Student: The target is ribonuclease VapC: MTVLDAYAVLALLKGEPAAEPVAQLLGDDPNVFLTPLGVAEVLDHLVRIEKATDEEAALDLAQLGLADPPALDETVATRAGLLRARHYHRTRRAVSLADCVVAVVARSAKTAVATSDPHLLELCHDEGIDVIVLPDSTGRIWSPPR

The starting antibody Fv, with heavy (HC) and light (LC) chains each numbered sequentially, is: VH: QVQLQESGPGLVKPSETLSLTCTVSGFDISKIVAHWVRQAPGKGLEWLGVIDFAGLTRYNTPFTSRLTISVDTSKNQFSLKLSSVTAADTAVYYCARNNAGTLDHWGQGTLVTVSS VL: EIVLTQSPDFQSVTPKEKVTITCRASQSVQGNLHWYQQKPDQSPKLLIKHASLLESGIPSRFSGSGSGTDFTLTINSLEAEDAATYYCQQSYSRLWTFGQGTKLEIK

Modelled complex:
Amino acid sequence: MTVLDAYAVLALLKGEPAAEPVAQLLGDDPNVFLTPLGVAEVLDHLVRIEKATDEEAALDLAQLGLADPPALDETVATRAGLLRARHYHRTRRAVSLADCVVAVVARSAKTAVATSDPHLLELCHDEGIDVIVLPDSTGRIWSPPR
Amino acid sequence: QVQLQESGPGLVKPSETLSLTCTVSGFDISKIVAHWVRQAPGKGLEWLGVIDFAGLTRYNTPFTSRLTISVDTSKNQFSLKLSSVTAADTAVYYCARNNAGTLDHWGQGTLVTVSS
Amino acid sequence: EIVLTQSPDFQSVTPKEKVTITCRASQSVQGNLHWYQQKPDQSPKLLIKHASLLESGIPSRFSGSGSGTDFTLTINSLEAEDAATYYCQQSYSRLWTFGQGTKLEIK
Repeated sequence: MTVLDAYAVLALLKGEPAAEPVAQLLGDDPNVFLTPLGVAEVLDHLVRIEKATDEEAALDLAQLGLADPPALDETVATRAGLLRARHYHRTRRAVSLADCVVAVVARSAKTAVATSDPHLLELCHDEGIDVIVLPDSTGRIWSPPR
Repeated sequence: QVQLQESGPGLVKPSETLSLTCTVSGFDISKIVAHWVRQAPGKGLEWLGVIDFAGLTRYNTPFTSRLTISVDTSKNQFSLKLSSVTAADTAVYYCARNNAGTLDHWGQGTLVTVSS
Repeated sequence: EIVLTQSPDFQSVTPKEKVTITCRASQSVQGNLHWYQQKPDQSPKLLIKHASLLESGIPSRFSGSGSGTDFTLTINSLEAEDAATYYCQQSYSRLWTFGQGTKLEIK
């Protein structure tokens, strides 16, 4: 099982450098999923930034055939909020609540996070959460800090 | 096991509407994204369009004015209507299930002949 | 529209030989290319997904490779039952397309 953040899914849809490794994850693993907040972030981006219609965006996402996301319940929300409280800094580690939901869900499911976001990668590294490092929009690969 | 089965009249007159159904069994239709694909005799596969379980559709460009794909979850059915048919619409019509960009389950196909 | 061009259109083959079929996309489809087999009077059957992943229940003599624009389907040690038409399909675009097909016949 592998959890994608929203930017990984957007990279696939937009053909960015992460598109090929994300496509391989989808091909290699039948249990690749996006969290409910990840779904919301992908749809918002497709409609607001990429100017898709609501119907186009929803169908684009449905055709990826991602596994059903686990529910965002109060337990997940509590853990995500407290995780963000431990890690957040507006410049040095600007992780969103959605990023923290990704990390919490990955820990609970004992699965990897596939992301290119250095802030989420640093959080996962510090928390001992397995990662699959994706290239960012310029093709750069994150390395763990010393 | 997911099964899909196309049904409808085998003969349709020119200028009329071709109407087909795809009956789903062995799986929850509310989790199915379905495609329609056709194959004229002796020819290759032609993608027609897609529908999700909420009824959202996308059609291949040549068919946008004539094609309607719909779903009725209470009947476990997807439907296809193609209006203003000609002999060029003679084909075997397939419904198929989407799985991560593939079509992993196909119906047996139904031949529709457009003839006066 | 992304055009998929297969090569060859036709091939007459001998059992137990290695067969290679190619699919070229008019623009990059990343790894979102899939292969189908269609025997006479049958529905297409998924063989290879995402360029290289073998579908469950498909014999290991089938394999796929490639990414971007150039893709290959390989049949190692062809069997008589492999006489069929083979199609590539891309799912990268919102508008899906199929290749024109490659027909394999047994000598």

Tutor: Every structure and outcome here is a model's prediction, not an experimental measurement.

Student: What does the first substitution, LC His50 to Asp, do?

Tutor: It is predicted to diminish binding. The histidine, in CDR-L2, grazes target Ala23 and Gly27, and the variant cannot be placed reliably. A carboxylate may be poorly suited to that uncharged stretch of helix.

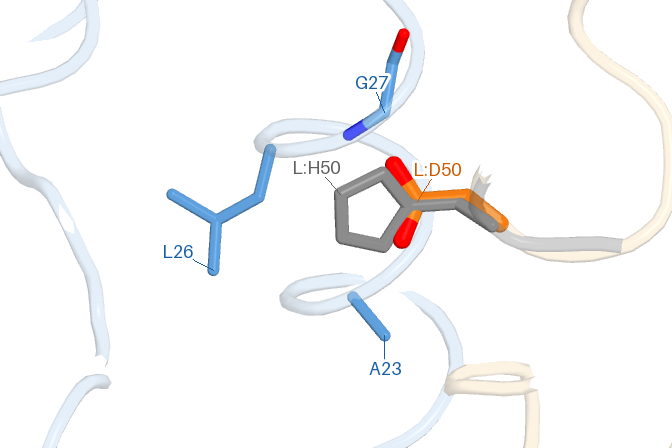
LC His50 to Asp, overlaid on the earlier pose near target Ala23, Leu26 and Gly27, with the old side chain gray, the new one orange and target residues blue. Each close-up shows one of several predicted models, with close polar atoms joined by dashes; only those that persist from model to model count as bonds in the text.

Student: What about HC Val50 to Ser?

Tutor: The modelled interaction gets weaker. This CDR-H2 valine rests against target Leu59. The variant's pose is uncertain, but a small, polar serine probably covers a leucine less well.

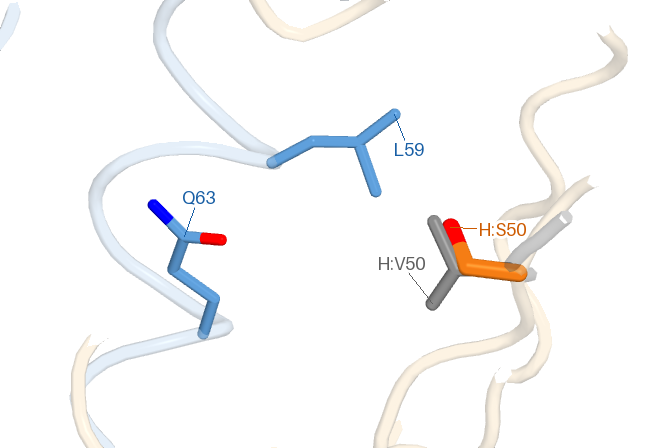
HC Val50 to Ser, with target Leu59 and Gln63.

Student: And HC Lys31 to Phe?

Tutor: That is expected to hurt. The lysine, in CDR-H1, forms a salt bridge with Asp68 in a target loop. No dependable pose emerges with phenylalanine, which cannot supply that charge pairing.

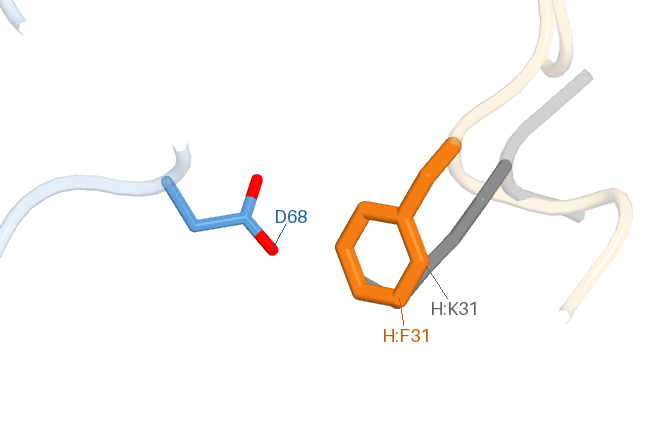
HC Lys31 to Phe, with target Asp68.

Student: How does HC Thr57 to Met fare together with LC Tyr92 to Ser?

Tutor: It ranks about level with the start, which remains the running best. Methionine, like threonine, only brushes target Leu59 from CDR-H2. In CDR-L3, serine gives up the tyrosine's faint contact with target Lys14 and Gly15. Both positions appear peripheral.

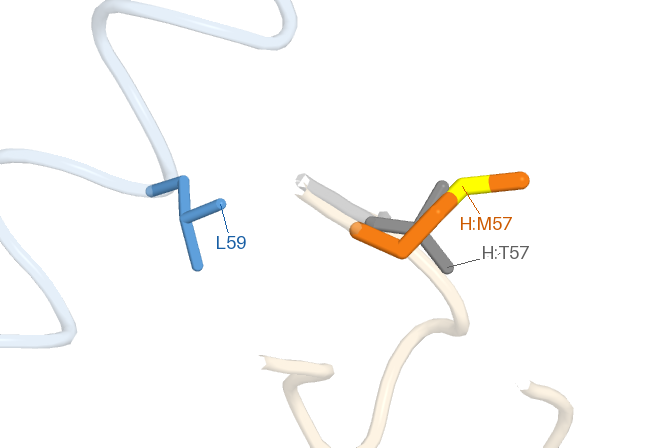
HC Thr57 to Met, with target Leu59.

Student: What happens with LC Arg94 to Tyr?

Tutor: The variant is less likely to bind, by the model. The CDR-L3 arginine lies against target Asp60 and forms a salt bridge with it. Tyrosine leaves the pose unresolved, plausibly because this acidic site favors a positive partner.

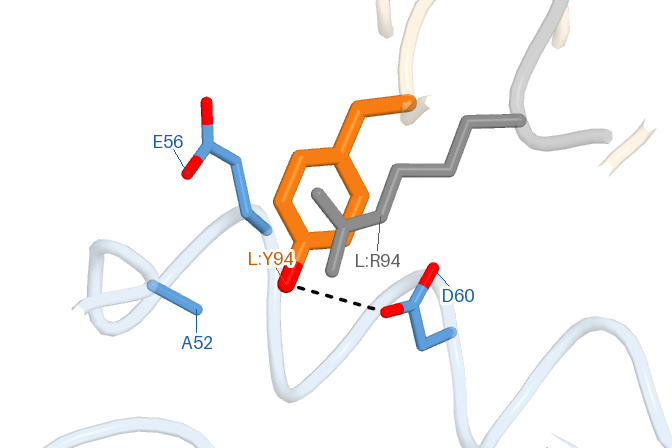
LC Arg94 to Tyr, with target Ala52, Glu56 and Asp60.

Student: And HC Ala100 to Leu?

Tutor: It ranks lower, so the start still stands. The CDR-H3 alanine lightly touches target Gln63, Leu64 and Gly65. Leucine may be too bulky there, though there is no trustworthy pose to confirm crowding.

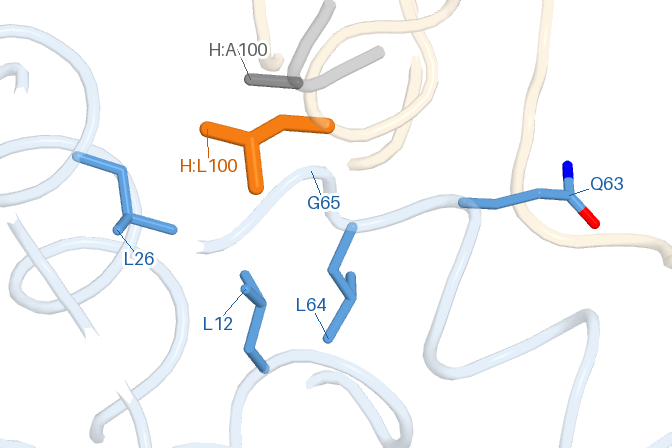
HC Ala100 to Leu, with target Leu12, Leu26, Gln63, Leu64 and Gly65.

Student: What about HC Asn99 to His?

Tutor: This is predicted to boost binding greatly, and it becomes the running best. The CDR-H3 asparagine has no consistent target contact, whereas histidine just reaches target Leu26, Gly27 and Gln63. Its ring may help settle the loop, but such light contacts do not explain so large a gain.

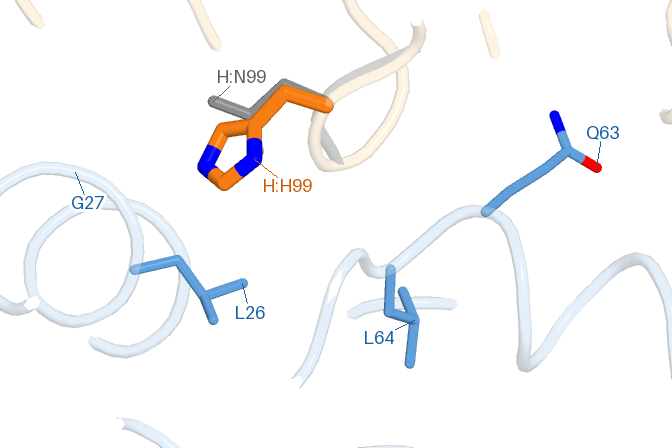
HC Asn99 to His, with the old binder overlaid on the new pose near target Leu26, Gly27, Gln63 and Leu64.

Student: This round combines HC Val50 to Tyr and LC Arg94 to His. How does it compare?

Tutor: The modelled interaction gets weaker, and neither substitution is kept. Tyrosine still rests on target Leu59. Histidine stays against target Glu56 and Asp60, but offers a hydrogen bond to Asp60 where arginine makes salt bridges to both.

Nearby, HC Arg58 gains a salt bridge to target Glu56 while losing its hydrogen bond to that residue's backbone, its packing on Leu59 and its salt bridge to Asp60. HC His99 gains packing on target Leu26. Poorer charge pairing could be the cause, but the two substitutions' effects cannot be separated.

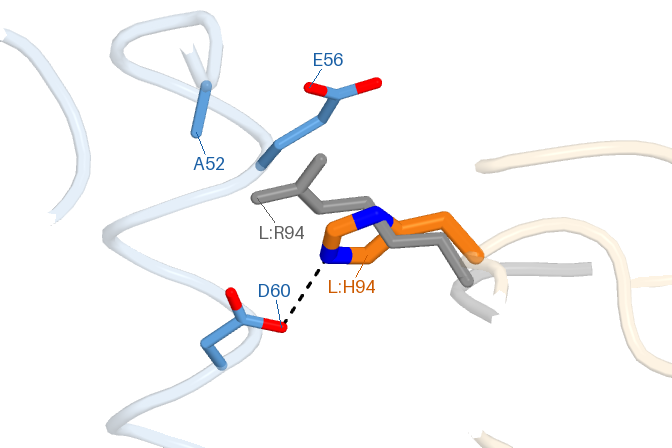
LC Arg94 to His, with target Ala52, Glu56 and Asp60.

Student: What of HC Val50 to Phe with HC Arg58 to Phe?

Tutor: The pair ranks far lower and is dropped. In the running best, both CDR-H2 residues lean on target Leu59, and the arginine also pairs with target Asp60 and hydrogen-bonds to Gln63 and the Glu56 backbone. The variant has no reliable pose. Phenylalanine cannot replace those polar links, and the rings may crowd each other, though neither can be blamed alone.

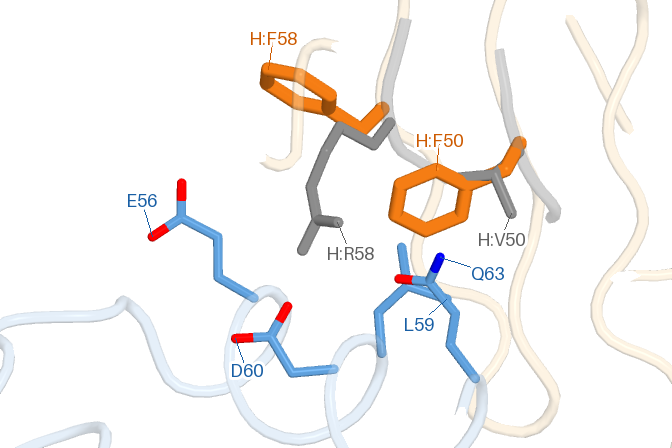
HC Arg58 to Phe and HC Val50 to Phe, overlaid on the earlier pose near target Glu56, Leu59, Asp60 and Gln63.

Student: And HC Thr57 to Val?

Tutor: Predicted binding is essentially unchanged, so threonine stays. Either side chain only skims target Leu59. Elsewhere, HC His99 settles against target Leu26 while HC Val50 loses its packing on Leu59, suggesting that this valine contact is not indispensable.

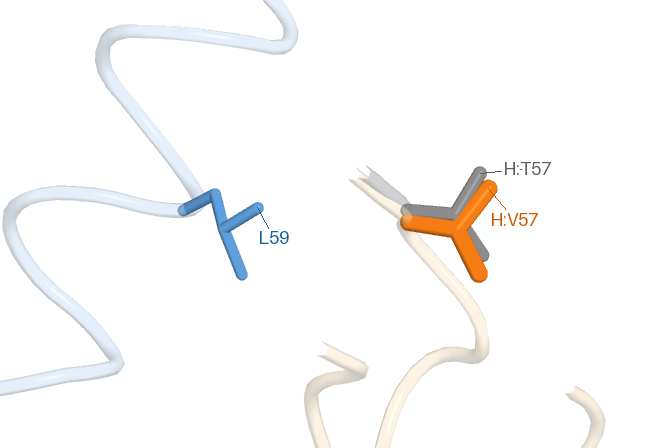
HC Thr57 to Val, with target Leu59.

Student: What does LC Asn32 to Asp do?

Tutor: It is expected to hurt and is set aside. The CDR-L1 asparagine brushes target Leu12 through Gly15, while aspartate keeps no lasting contact. HC Lys31 gains packing on target Asp68, but the backbone hydrogen bond between HC Ala100 and target Gln63 disappears. The added charge may disturb how the neighboring loops sit.

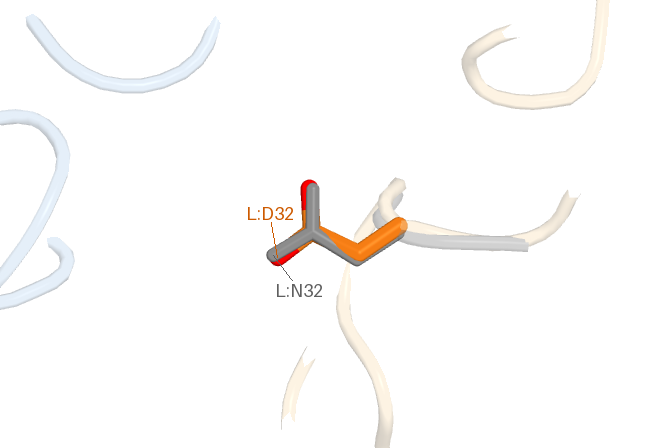
LC Asn32 to Asp, with the old binder overlaid on the new pose and no target residue near enough to draw.

Student: How about HC Ala100 to Thr?

Tutor: This variant is more likely to bind, by the model, and becomes the running best. Threonine preserves the backbone hydrogen bond to target Gln63 and adds packing against Leu26, although HC Arg58 loses its hydrogen bond to Gln63. Given the earlier leucine result, the site seems to welcome only a modest increase in size.

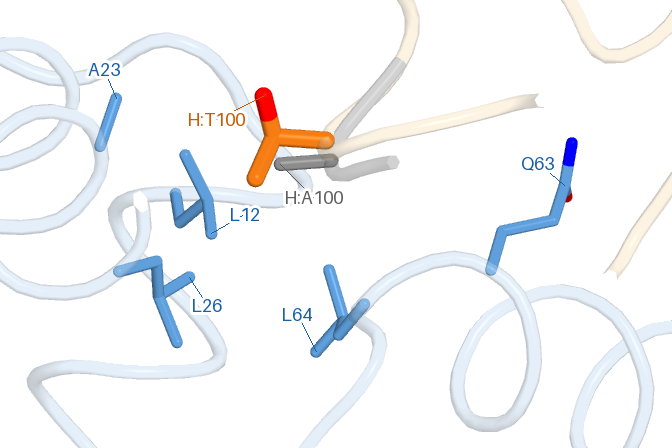
HC Ala100 to Thr, with target Leu12, Ala23, Leu26, Gln63 and Leu64.

Student: And HC Asp52 to Arg together with LC Ser52 to Ile?

Tutor: They are predicted to diminish binding sharply, and neither is retained. The CDR-H2 aspartate fits against target Leu59 and Ala62, and the CDR-L2 serine hydrogen-bonds to target Glu20. Arginine may be too long for its spot, and isoleucine lacks the hydroxyl. With both changed and the pose uncertain, either could be responsible.

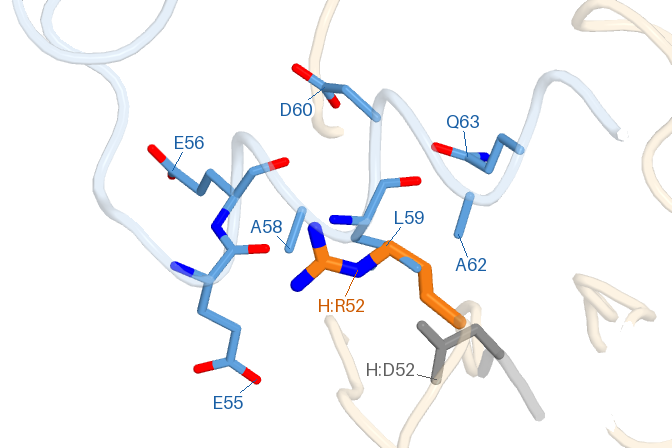
HC Asp52 to Arg, overlaid on the earlier pose beside target residues including Glu55, Leu59 and Ala62.

Student: What comes of HC Phe53 to Gly with HC Asn98 to Asp?

Tutor: The modelled interaction gets stronger, and both join the running best. In CDR-H2, glycine gives up the phenylalanine's marginal contact with target Ala62. In CDR-H3, aspartate still hydrogen-bonds to target Gln63, but without the asparagine's packing or its bond to that residue's backbone.

Meanwhile, HC His99 gains a hydrogen bond to the target Leu64 backbone and HC Thr100 meets target Leu12, while HC Arg58 loses its links to target Asp60 and the Glu56 backbone. CDR-H3 may be seated better, but neither substitution can take sole credit.

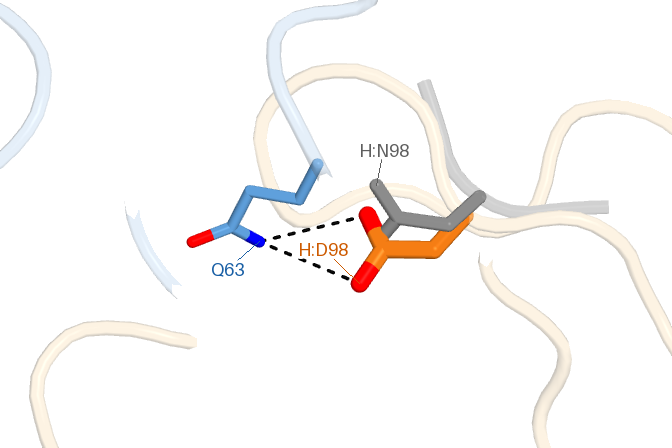
HC Asn98 to Asp, with target Gln63.

Student: What about a round with HC Gly101 to Leu and LC Gly31 to Ser?

Tutor: The pair is expected to help and is carried forward. Where the CDR-H3 glycine only grazes target Gln63, leucine nestles against Leu13, Gln63 and Leu64. The CDR-L1 serine keeps glycine's backbone hydrogen bond with target Gly15 and adds further hydrogen bonding to that backbone.

HC Arg58 regains its salt bridge to target Asp60, while HC His99 loses its bond to target Leu64 and HC Thr100 its packing on Leu12. Both hydrophobic burial and the serine's hydroxyl may contribute.

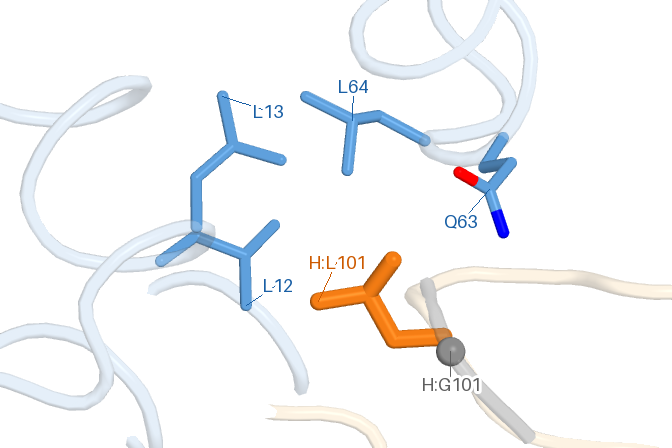
HC Gly101 to Leu, with target Leu12, Leu13, Gln63 and Leu64.

Student: Which design is best overall?

Tutor: The one carrying HC Gly53, Asp98, His99, Thr100 and Leu101 with LC Ser31. It ranks far higher than the start, and its interface is confidently predicted: VH: QVQLQESGPGLVKPSETLSLTCTVSGFDISKIVAHWVRQAPGKGLEWLGVIDGAGLTRYNTPFTSRLTISVDTSKNQFSLKLSSVTAADTAVYYCARDHTLTLDHWGQGTLVTVSS VL: EIVLTQSPDFQSVTPKEKVTITCRASQSVQSNLHWYQQKPDQSPKLLIKHASLLESGIPSRFSGSGSGTDFTLTINSLEAEDAATYYCQQSYSRLWTFGQGTKLEIK

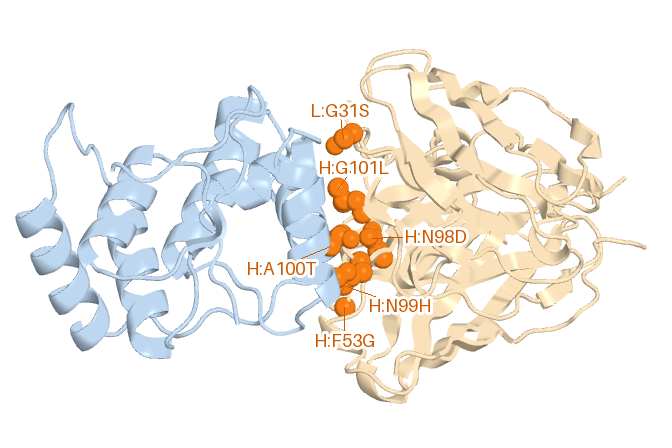
The whole final complex, with the target pale blue, the binder pale orange and side chains that differ from the start as orange spheres.

Student: So what does this target want from a binder?

Tutor: The predictions favor a CDR-H3 fitted around target Gln63 and the nearby leucines. That means histidine at HC 99 and a compact threonine at HC 100 against target Leu26. Paired substitutions also support a hydrogen-bond acceptor at HC 98 for target Gln63, and a hydrophobic side chain at HC 101 for Leu13 and Leu64.

Around that core, they favor positive charges facing the target's acids: HC Lys31 for Asp68, LC Arg94 for Glu56 and Asp60, and probably HC Arg58 for Asp60. Polar LC Ser31, Asn32 and Ser52 supply hydrogen bonds to the target's Gly15 backbone, Leu13 backbone and Glu20, respectively, while LC His50 covers target Ala23. No variant that replaces HC Val50 does as well as its parent, whereas HC 57 appears tolerant.

The predictions argue against removing those positive charges, placing aspartate at LC 32 or LC 50, and putting leucine at HC 100. Less certainly, they also disfavor bulky replacements at HC 50 and HC 52.